How can a small protein cover an exposed patch of greasy side chains while also satisfying the hydrogen-bonding groups of a neighbouring strand edge? That is the problem posed by this site on a C-type lectin domain-containing protein from Mytilus, where a methionine-rich helix lies beside a β-strand.

Target sequence: MTSLFVSIRTKENNVNGAKFAIENGKRVVASTYSTDEFAATKVMCAMMCISDEKCCEASYNHLTLTCRLDTSENCCVTMETVDGWEAIEKDKYVSESVCTGCISYGTSFYKITNDSKSWNQAKLSCEVLGGKLLVAETAKENCFIKNELLARNTVDGYWLGGYSFYKNGSFEWISNPGQPMTYSDMHPSQPNAPTSERCLIYWKDFGYAWGDGTCYVKLPYVCEFVKT

Starting minibinder, 92 residues: MTLEELLEAFLEIAEAEAEADSSGSSGSRSVEIILSDDEDDPEEEFIRFTISPDGEIEIYYTPKALKKFLKLVKKANKGLPPSEKLPIPALR

The two are predicted to dock like this:
């Protein structure tokens, strides 16, 4: 897709698009960021979510005609298993066209690996596949990945693309060295070994918030592939 | 858009969802709702959605049409008890 839409649409309004995955038996957990509203159909619930720029996720119950809309800050939406409900997950879908088991979200595809490697070998592995170790520069992107890791909840940690060049607890993205991070999800108790632990990890013990880790430890990892 | 046209739009949405939920369905179902007031360009403002058998929903829309549609639904349902909100009678 090039500039075709711009040149063809000189008379037409902007046309927006949104995709949703439906997951049976899941619901947004009620919070101060959620509201329950009437919706006659699940497509209506989806429409209500996209009409509100702040809406991160929705859930629908077709028996009670209830649409739960969640506007959680940073789009970190907690889900629970509840019969009779369907999660309406915005901008999420599985794409096999980029790689086996890759997840599409926003402007990127992601691969959360099952194999474990040292941080350096993980970095190389992602690059061989045509991507990079994950760069999570926004709260929205980071929250999406954390929710995927929490759903798996099977390993102590996952590598991502942060590295401490100066051994001082200050991290930069290895794919963009010399630039300070504009977003961080470092757990308040971390980094706890800034002179010896130089590689950025999602730690299970912190609900997959970030921490520092010893780079030669073998962990699974997250690769990112930017959509073209 | 008249109240009758709004009800017809709801019935089409409900039918598309029912067909997508059917275990015997193999095809995607698409619905288009036109909300343009311009008779010379009746497709200027629209909502178009597709429901796939895999449970994916795709919605293409002009923002003005989406706002118009949701506002009309809210206005039509204002002050009604839950049992009378559109399109509950048509869904049951």
């Amino acid at each position: 897709m090039t500039s075709l839409f711009v040149s063809i649409r000189t008379k037409e309004n902007n046309v927006n698009g949104a995709k949703f995955a439906i997951e049976n038996g899941k619901r947004v957990v009620a919070s101060t960021y959620s509201t329950d509203e009437f919706a006659a159909t699940k497509v209506m619930c989806a429409m209500m979510c996209i009409s509100d720029e702040k809406c991160c996720e929705a859930s629908y119950n077709h028996l009670t005609l209830t649409c739960r809309l969640d506007t959680s800050e940073n789009c970190c939406v907690t889900m629970e298993t509840v019969d009779g409900w369907e999660a309406i997950e915005k901008d999420k879908y599985v794409s096999e066209s980029v790689c086996t088991g890759c997840i599409s979200y926003g402007t990127s595809f992601y691969k959360i690996t099952n194999d474990s490697k040292s941080w350096n070998q993980a970095k190389l592995s992602c690059e061989v596949l045509g991507g990079k170790l994950l760069v999570a520069e926004t709260a929205k992107e980071n929250c999406f990945i954390k929710n995927e890791l929490l759903a798996r909840n099977t390993v102590d940690g996952y590598w991502l693309g942060g590295y401490s060049f100066y051994k001082n607890g200050s991290f930069e993205w290895i794919s963009n060295p010399g630039q300070p991070m504009t977003y961080s999800d470092m757990h308040p108790s971390q980094p706890n070994a800034p002179t010896s632990e130089r590689c950025l990890i999602y730690w299970k013990d912190f609900g997959y918030a970030w921490g520092d880790g010893t780079c030669y430890v073998k962990l699974p990892y997250v690769c990112e592939f930017v959509k073209t | 858009m008249t109240l009758e046209e709004l009800l017809e739009a709801f019935l089409e949405i409900a039918e598309a969802e029912a067909e997508a939920d059917s275990s015997g369905s193999s095809g995607s179902r698409s619905v288009e709702i036109i909300l343009s007031d311009d008779e010379d360009d009746p497709e200027e403002e629209f909502i178009r959605f597709t429901i796939s058998p895999d449970g994916e929903i795709e919605i293409y829309y002009t923002p003005k049409a989406l706002k118009k549609f949701l506002k009309l639904v809210k206005k039509a349902n204002k002050g009604l008890p839950p049992s009378e909100k559109l399109p509950i009678p048509a869904l049951r």

All structures and binding outcomes here are a computational model's plausible guesses, and none has been measured.

At the start, binder strand 3 pairs with the target's strand, with I57, I59 and Y61 making backbone hydrogen bonds to target F20, A18 and N16, respectively. Binder helices 1 and 2 and strand 2 gather around the target helix, and a binder loop reaches target F38, A40 and L65. Each variant is made from the running best, initially this starting design, and compared with it.

What happens when the binder takes F10->R in helix 1 together with the loop edits E44->F and E45->F?

Prediction: The variant is a poorer predicted binder and is set aside. R10 rests against target M44 as F10 did, but brings a charge to a nonpolar neighbour, which may be costly. The glutamates only brushed target N13, and their replacements engage little. Binder N77 picks up target F38, while binder F69 loses target M44 and binder I88 loses its contacts. No single edit can be blamed.

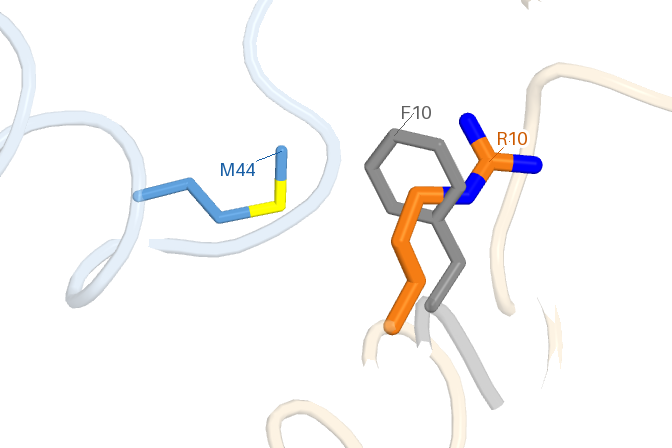
F10->R beside target M44, with the old side chain gray, the new one orange and the target residue blue. Each close-up shows one of several predicted models, with close polar atoms joined by dashes; a bond that most other predictions lack is treated as absent in the text.

How does the loop edit P87->I fare?

Prediction: Predicted binding is about the same, and the starting design stays. The proline lay against target A40, whereas isoleucine finds no lasting partner, and binder I88 lets go of target F38 and L65. These particular contacts seem to contribute little.

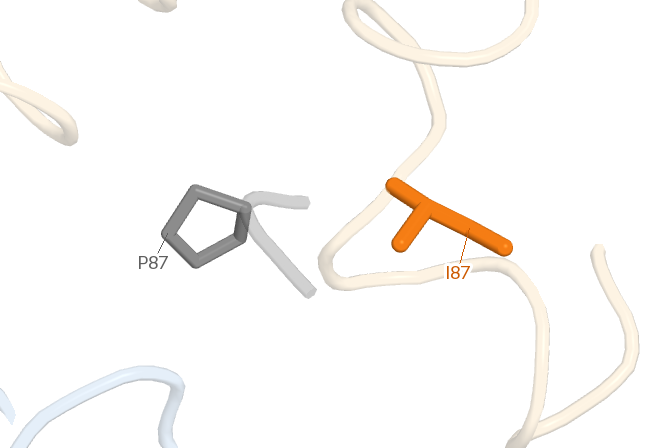
P87->I, with the old binder laid onto the new pose and no target residue near enough to draw.

What does I57->Q do in strand 3?

Prediction: This variant is predicted to bind far worse and is dropped. I57 paired with the backbone of target F20 and nestled against target F20 and I22. With glutamine, the binder cannot be placed reliably. A polar amide probably suits this hydrophobic spot poorly, even though its backbone could in principle still pair.

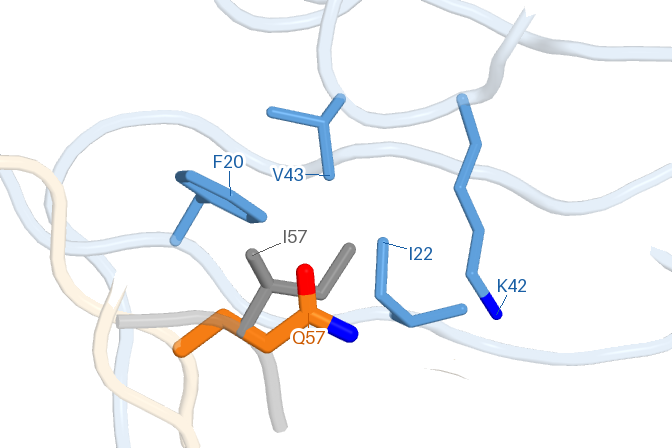
I57->Q among target F20, I22, K42 and V43.

Suppose A14->H in helix 1, G55->I in strand 3 and L66->Y in helix 2 come together: what follows?

Prediction: The result is a far poorer predicted binder, so none is kept. A14 and G55 only grazed the target, while L66 sat against target M47, I50 and S51. All the replacements are larger, so crowding is plausible, but the modelled complex is too uncertain to locate the cause.

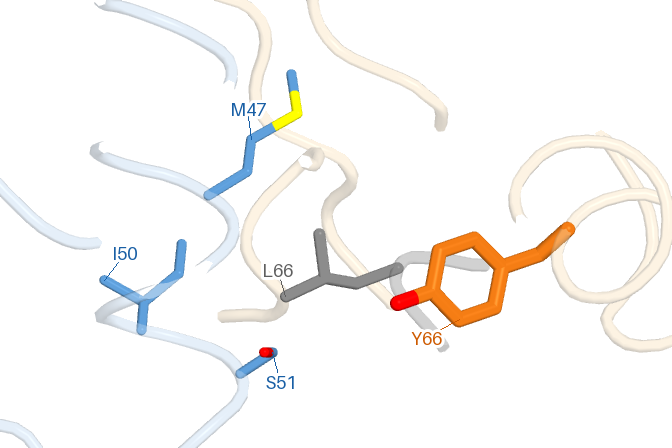
L66->Y near target M47, I50 and S51, with the variant laid onto the earlier design's pose.

What is the effect of Y60->F in strand 3?

Prediction: It is predicted to bind about equally well, and tyrosine stays. Either ring lies over target G17, suggesting that the hydroxyl is dispensable. Binder E58 loses its salt bridge to target K19, and binder I57 its packing against target F20, at no evident cost.

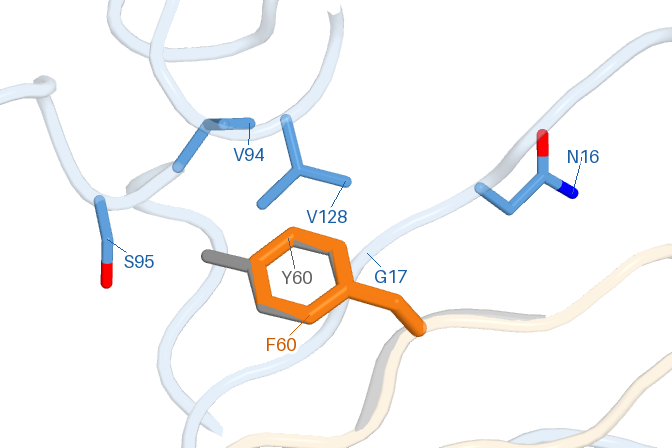
Y60->F near target N16 and G17, with the old binder laid onto the new pose.

How does the binder respond to E17->M in helix 1, F46->Y in strand 2 and the loop edit I88->L?

Prediction: It is predicted to bind far worse, and the edits are discarded. E17 hydrogen-bonded to target T41 and the backbone of K42 and V43, at the start of the target helix, where a carboxylate suits exposed NH groups. Methionine loses those bonds, and the salt bridge from binder D21 to target K42 also disappears. Y46 still meets target V15, but L88 disengages. The lost polar network is a likely cause, though it is not isolated.

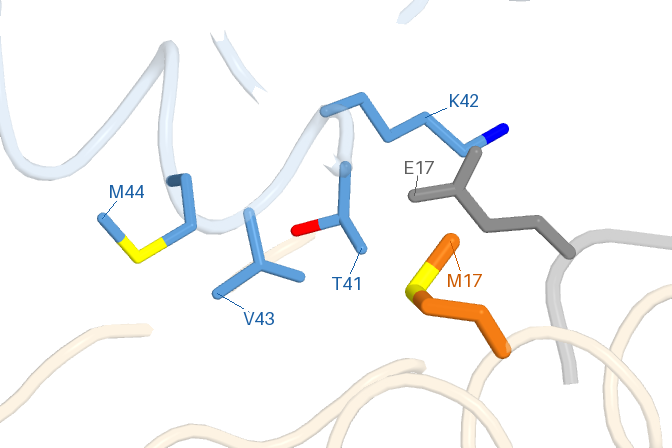
E17->M beside target T41, K42, V43 and M44.

What comes of combining F10->L in helix 1, F49->L in strand 2 and the loop edit T62->V?

Prediction: This is a better predicted binder and becomes the running best. L10 keeps a nonpolar contact with target M44. L49 holds target V43 but gives up target M47, and binder I57 now reaches V43 too. V62 settles against target N13, where threonine only skimmed target N14 and V15. Smaller hydrophobic side chains may fit the helix more comfortably, but the credit belongs to the set.

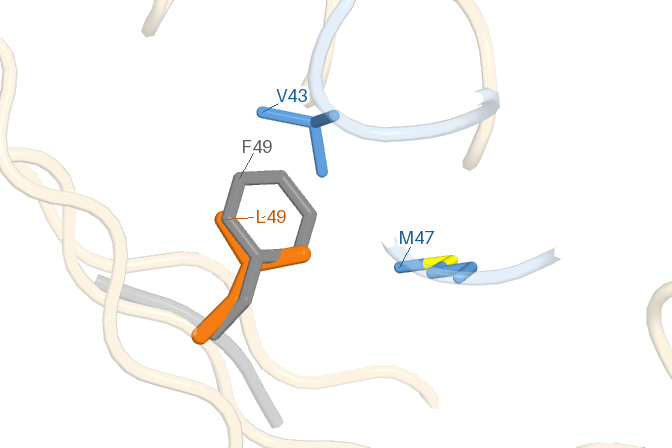
F49->L next to target V43 and M47.

Where does the loop edit P82->L lead?

Prediction: The variant is predicted to bind better, and L82 joins the running best. Proline hardly reached target F38, whereas leucine lies against both F38 and L65 of the target. Its longer, branched side chain probably covers more of this hydrophobic patch.

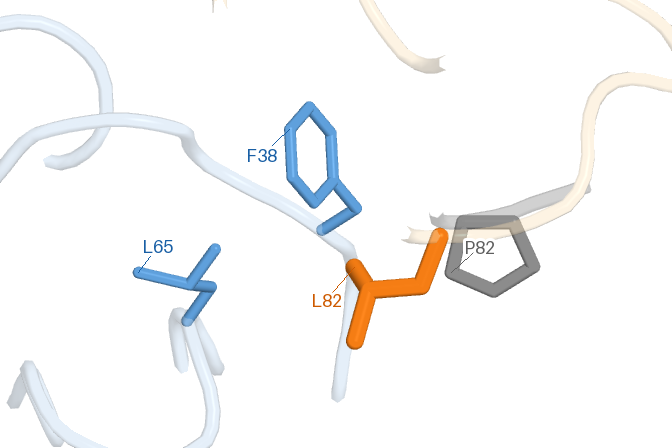
P82->L beside target F38 and L65.

What if E17->Q in helix 1 accompanies P63->K and L70->H in helix 2?

Prediction: A far poorer predicted binder results, and the running best stands. Q17 still bonds to the target helix's backbone but lacks the charge and the hydrogen bond to target T41. H70 touches target S51 in place of leucine's partners, M47 and M48. K63 keeps target N16 and adds a salt bridge to target E53. The whole binder shifts, so the changes at 17 and 70 are only suspects.

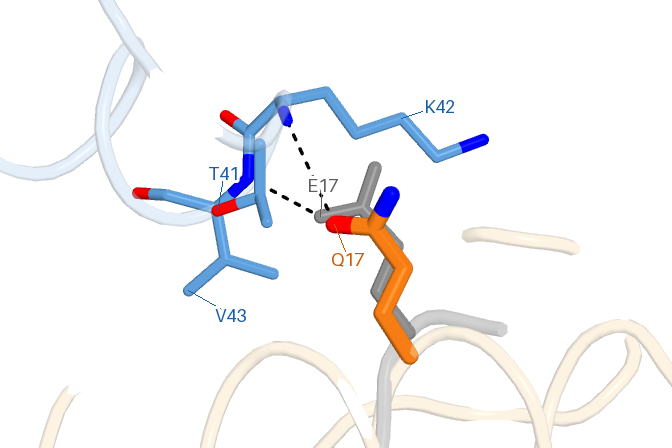
E17->Q near target T41, K42 and V43, with the old binder laid onto the new pose.

How does L49->W in strand 2 compare with the running best?

Prediction: It is predicted to bind far worse, so leucine remains. Tryptophan keeps target V43 and adds target M47, and further contacts appear nearby, so the contacts do not explain the decline. Its bulk may strain the fit, consistent with leucine having replaced phenylalanine in an improved variant.

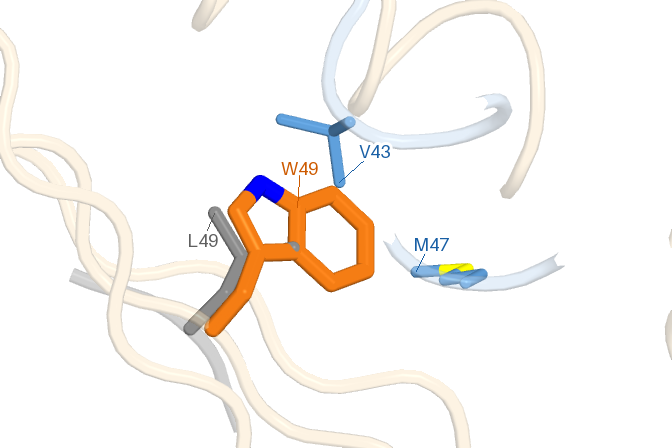
L49->W next to target V43 and M47.

What does I59->M change in strand 3?

Prediction: Expected binding is essentially unchanged, and the edit is not adopted. Methionine preserves the backbone bond to target A18 and the contact with target F20, trading target I50 for A46 and M47. Either hydrophobic shape appears acceptable between strand and helix.

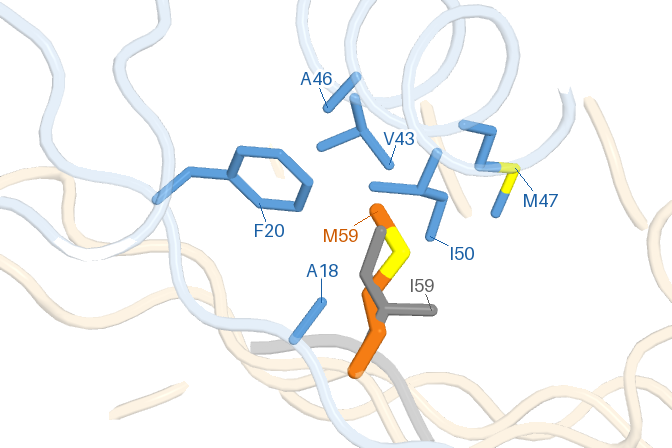
I59->M among target A18, F20, A46, M47 and I50.

What follows from E32->V in strand 1?

Prediction: This is neither a better nor a poorer predicted binder, and E32 stays. Glutamate only brushed target F5, and valine has no persistent contact. Binder L49 and I59 gain target M47 without evident benefit.

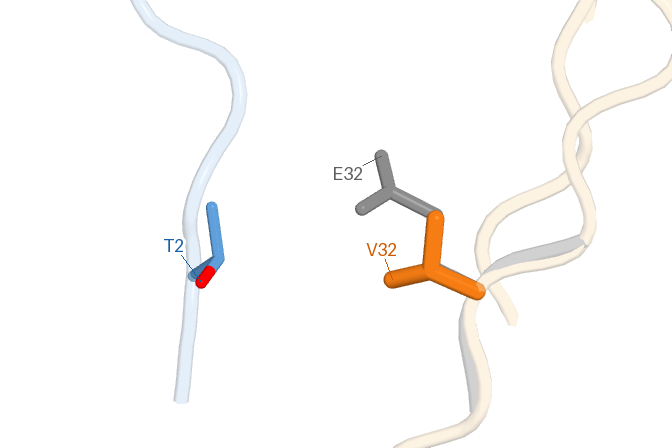
E32->V with target T2, the old binder laid onto the new pose.

How does E58->S in strand 3 turn out?

Prediction: The serine variant is predicted to bind worse and is left behind. Glutamate lay along target K19, while serine scarcely reaches target A18 or K19, and binder P87 loses target A40. Length and opposite charge may both help beside the lysine, although the running best shows no salt bridge there.

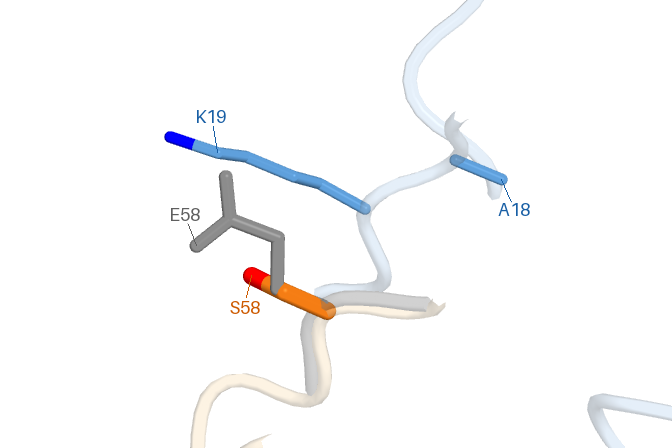
E58->S near target A18 and K19, with the old binder laid onto the new pose.

What happens with E32->L in strand 1?

Prediction: Leucine gives a poorer predicted binder and is not kept. Like valine, it has no lasting target contact, while binder L49 and I59 gain target M47. The contacts do not explain why the two replacements fare differently.

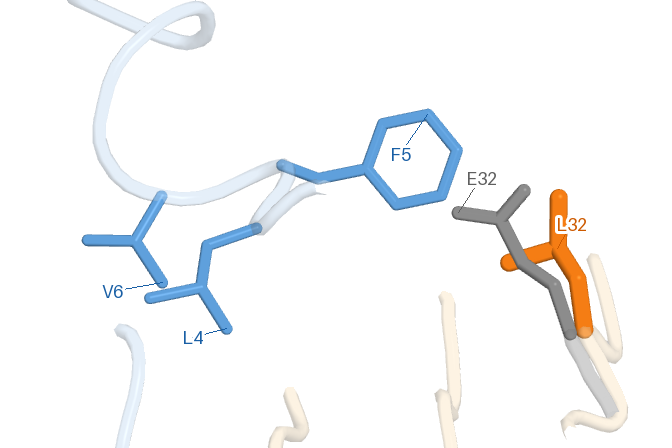
E32->L near target L4, F5 and V6.

What results from R48->W in strand 2, Y61->G in strand 3 and L70->T in helix 2?

Prediction: The variant is predicted to bind far worse and is dropped, with no dependable placement on the target. R48 had no stable target partner, but Y61 paired with target N16 and covered target G17 and I50, while L70 met target M47 and M48. Glycine may loosen the strand and threonine offers less nonpolar surface, though the edits cannot be separated.

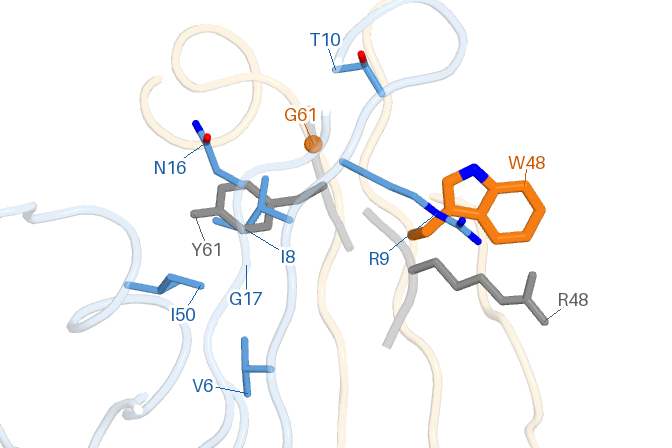
Y61->G and R48->W with target residues including R9, N16, G17 and I50.

The overall best carries F10->L, F49->L, T62->V and P82->L. It is predicted to bind far better than the starting design, with a confidently modelled interface.

Final sequence: MTLEELLEALLEIAEAEAEADSSGSSGSRSVEIILSDDEDDPEEEFIRLTISPDGEIEIYYVPKALKKFLKLVKKANKGLPLSEKLPIPALR

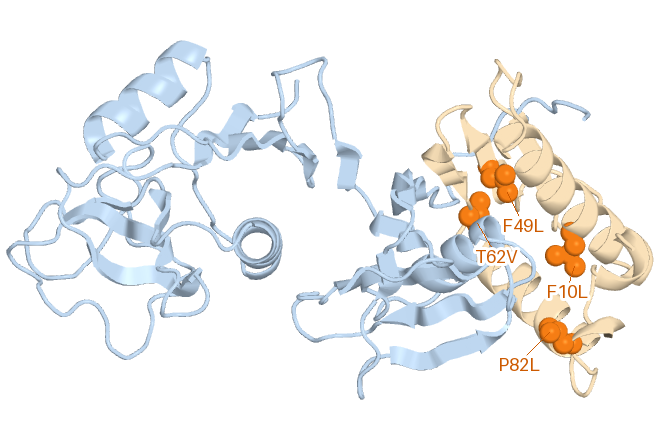
The final complex, with the target pale blue, the binder pale orange and side chains that differ from the start as orange spheres.

Against this target, the predictions favor a binder strand that pairs through positions 57, 59 and 61, with isoleucine at 57, isoleucine or methionine at 59 and probably tyrosine at 61. Between them, glutamate suits 58, facing target K19, and either tested ring serves at 60. Around the target helix, they favor designs with leucines at binder positions 10, 49, 66 and 70, and with binder E17 and D21 near target T41 and K42, though most of that evidence comes from combined edits and D21 is never varied. Leucine at binder 82, covering target F38 and L65, is the clearest individual gain. The predictions argue against polar glutamine at 57, bulky tryptophan at 49, short serine at 58 and leucine at 32, and more tentatively against removing the charge at 17 or putting polar side chains opposite the target's methionines.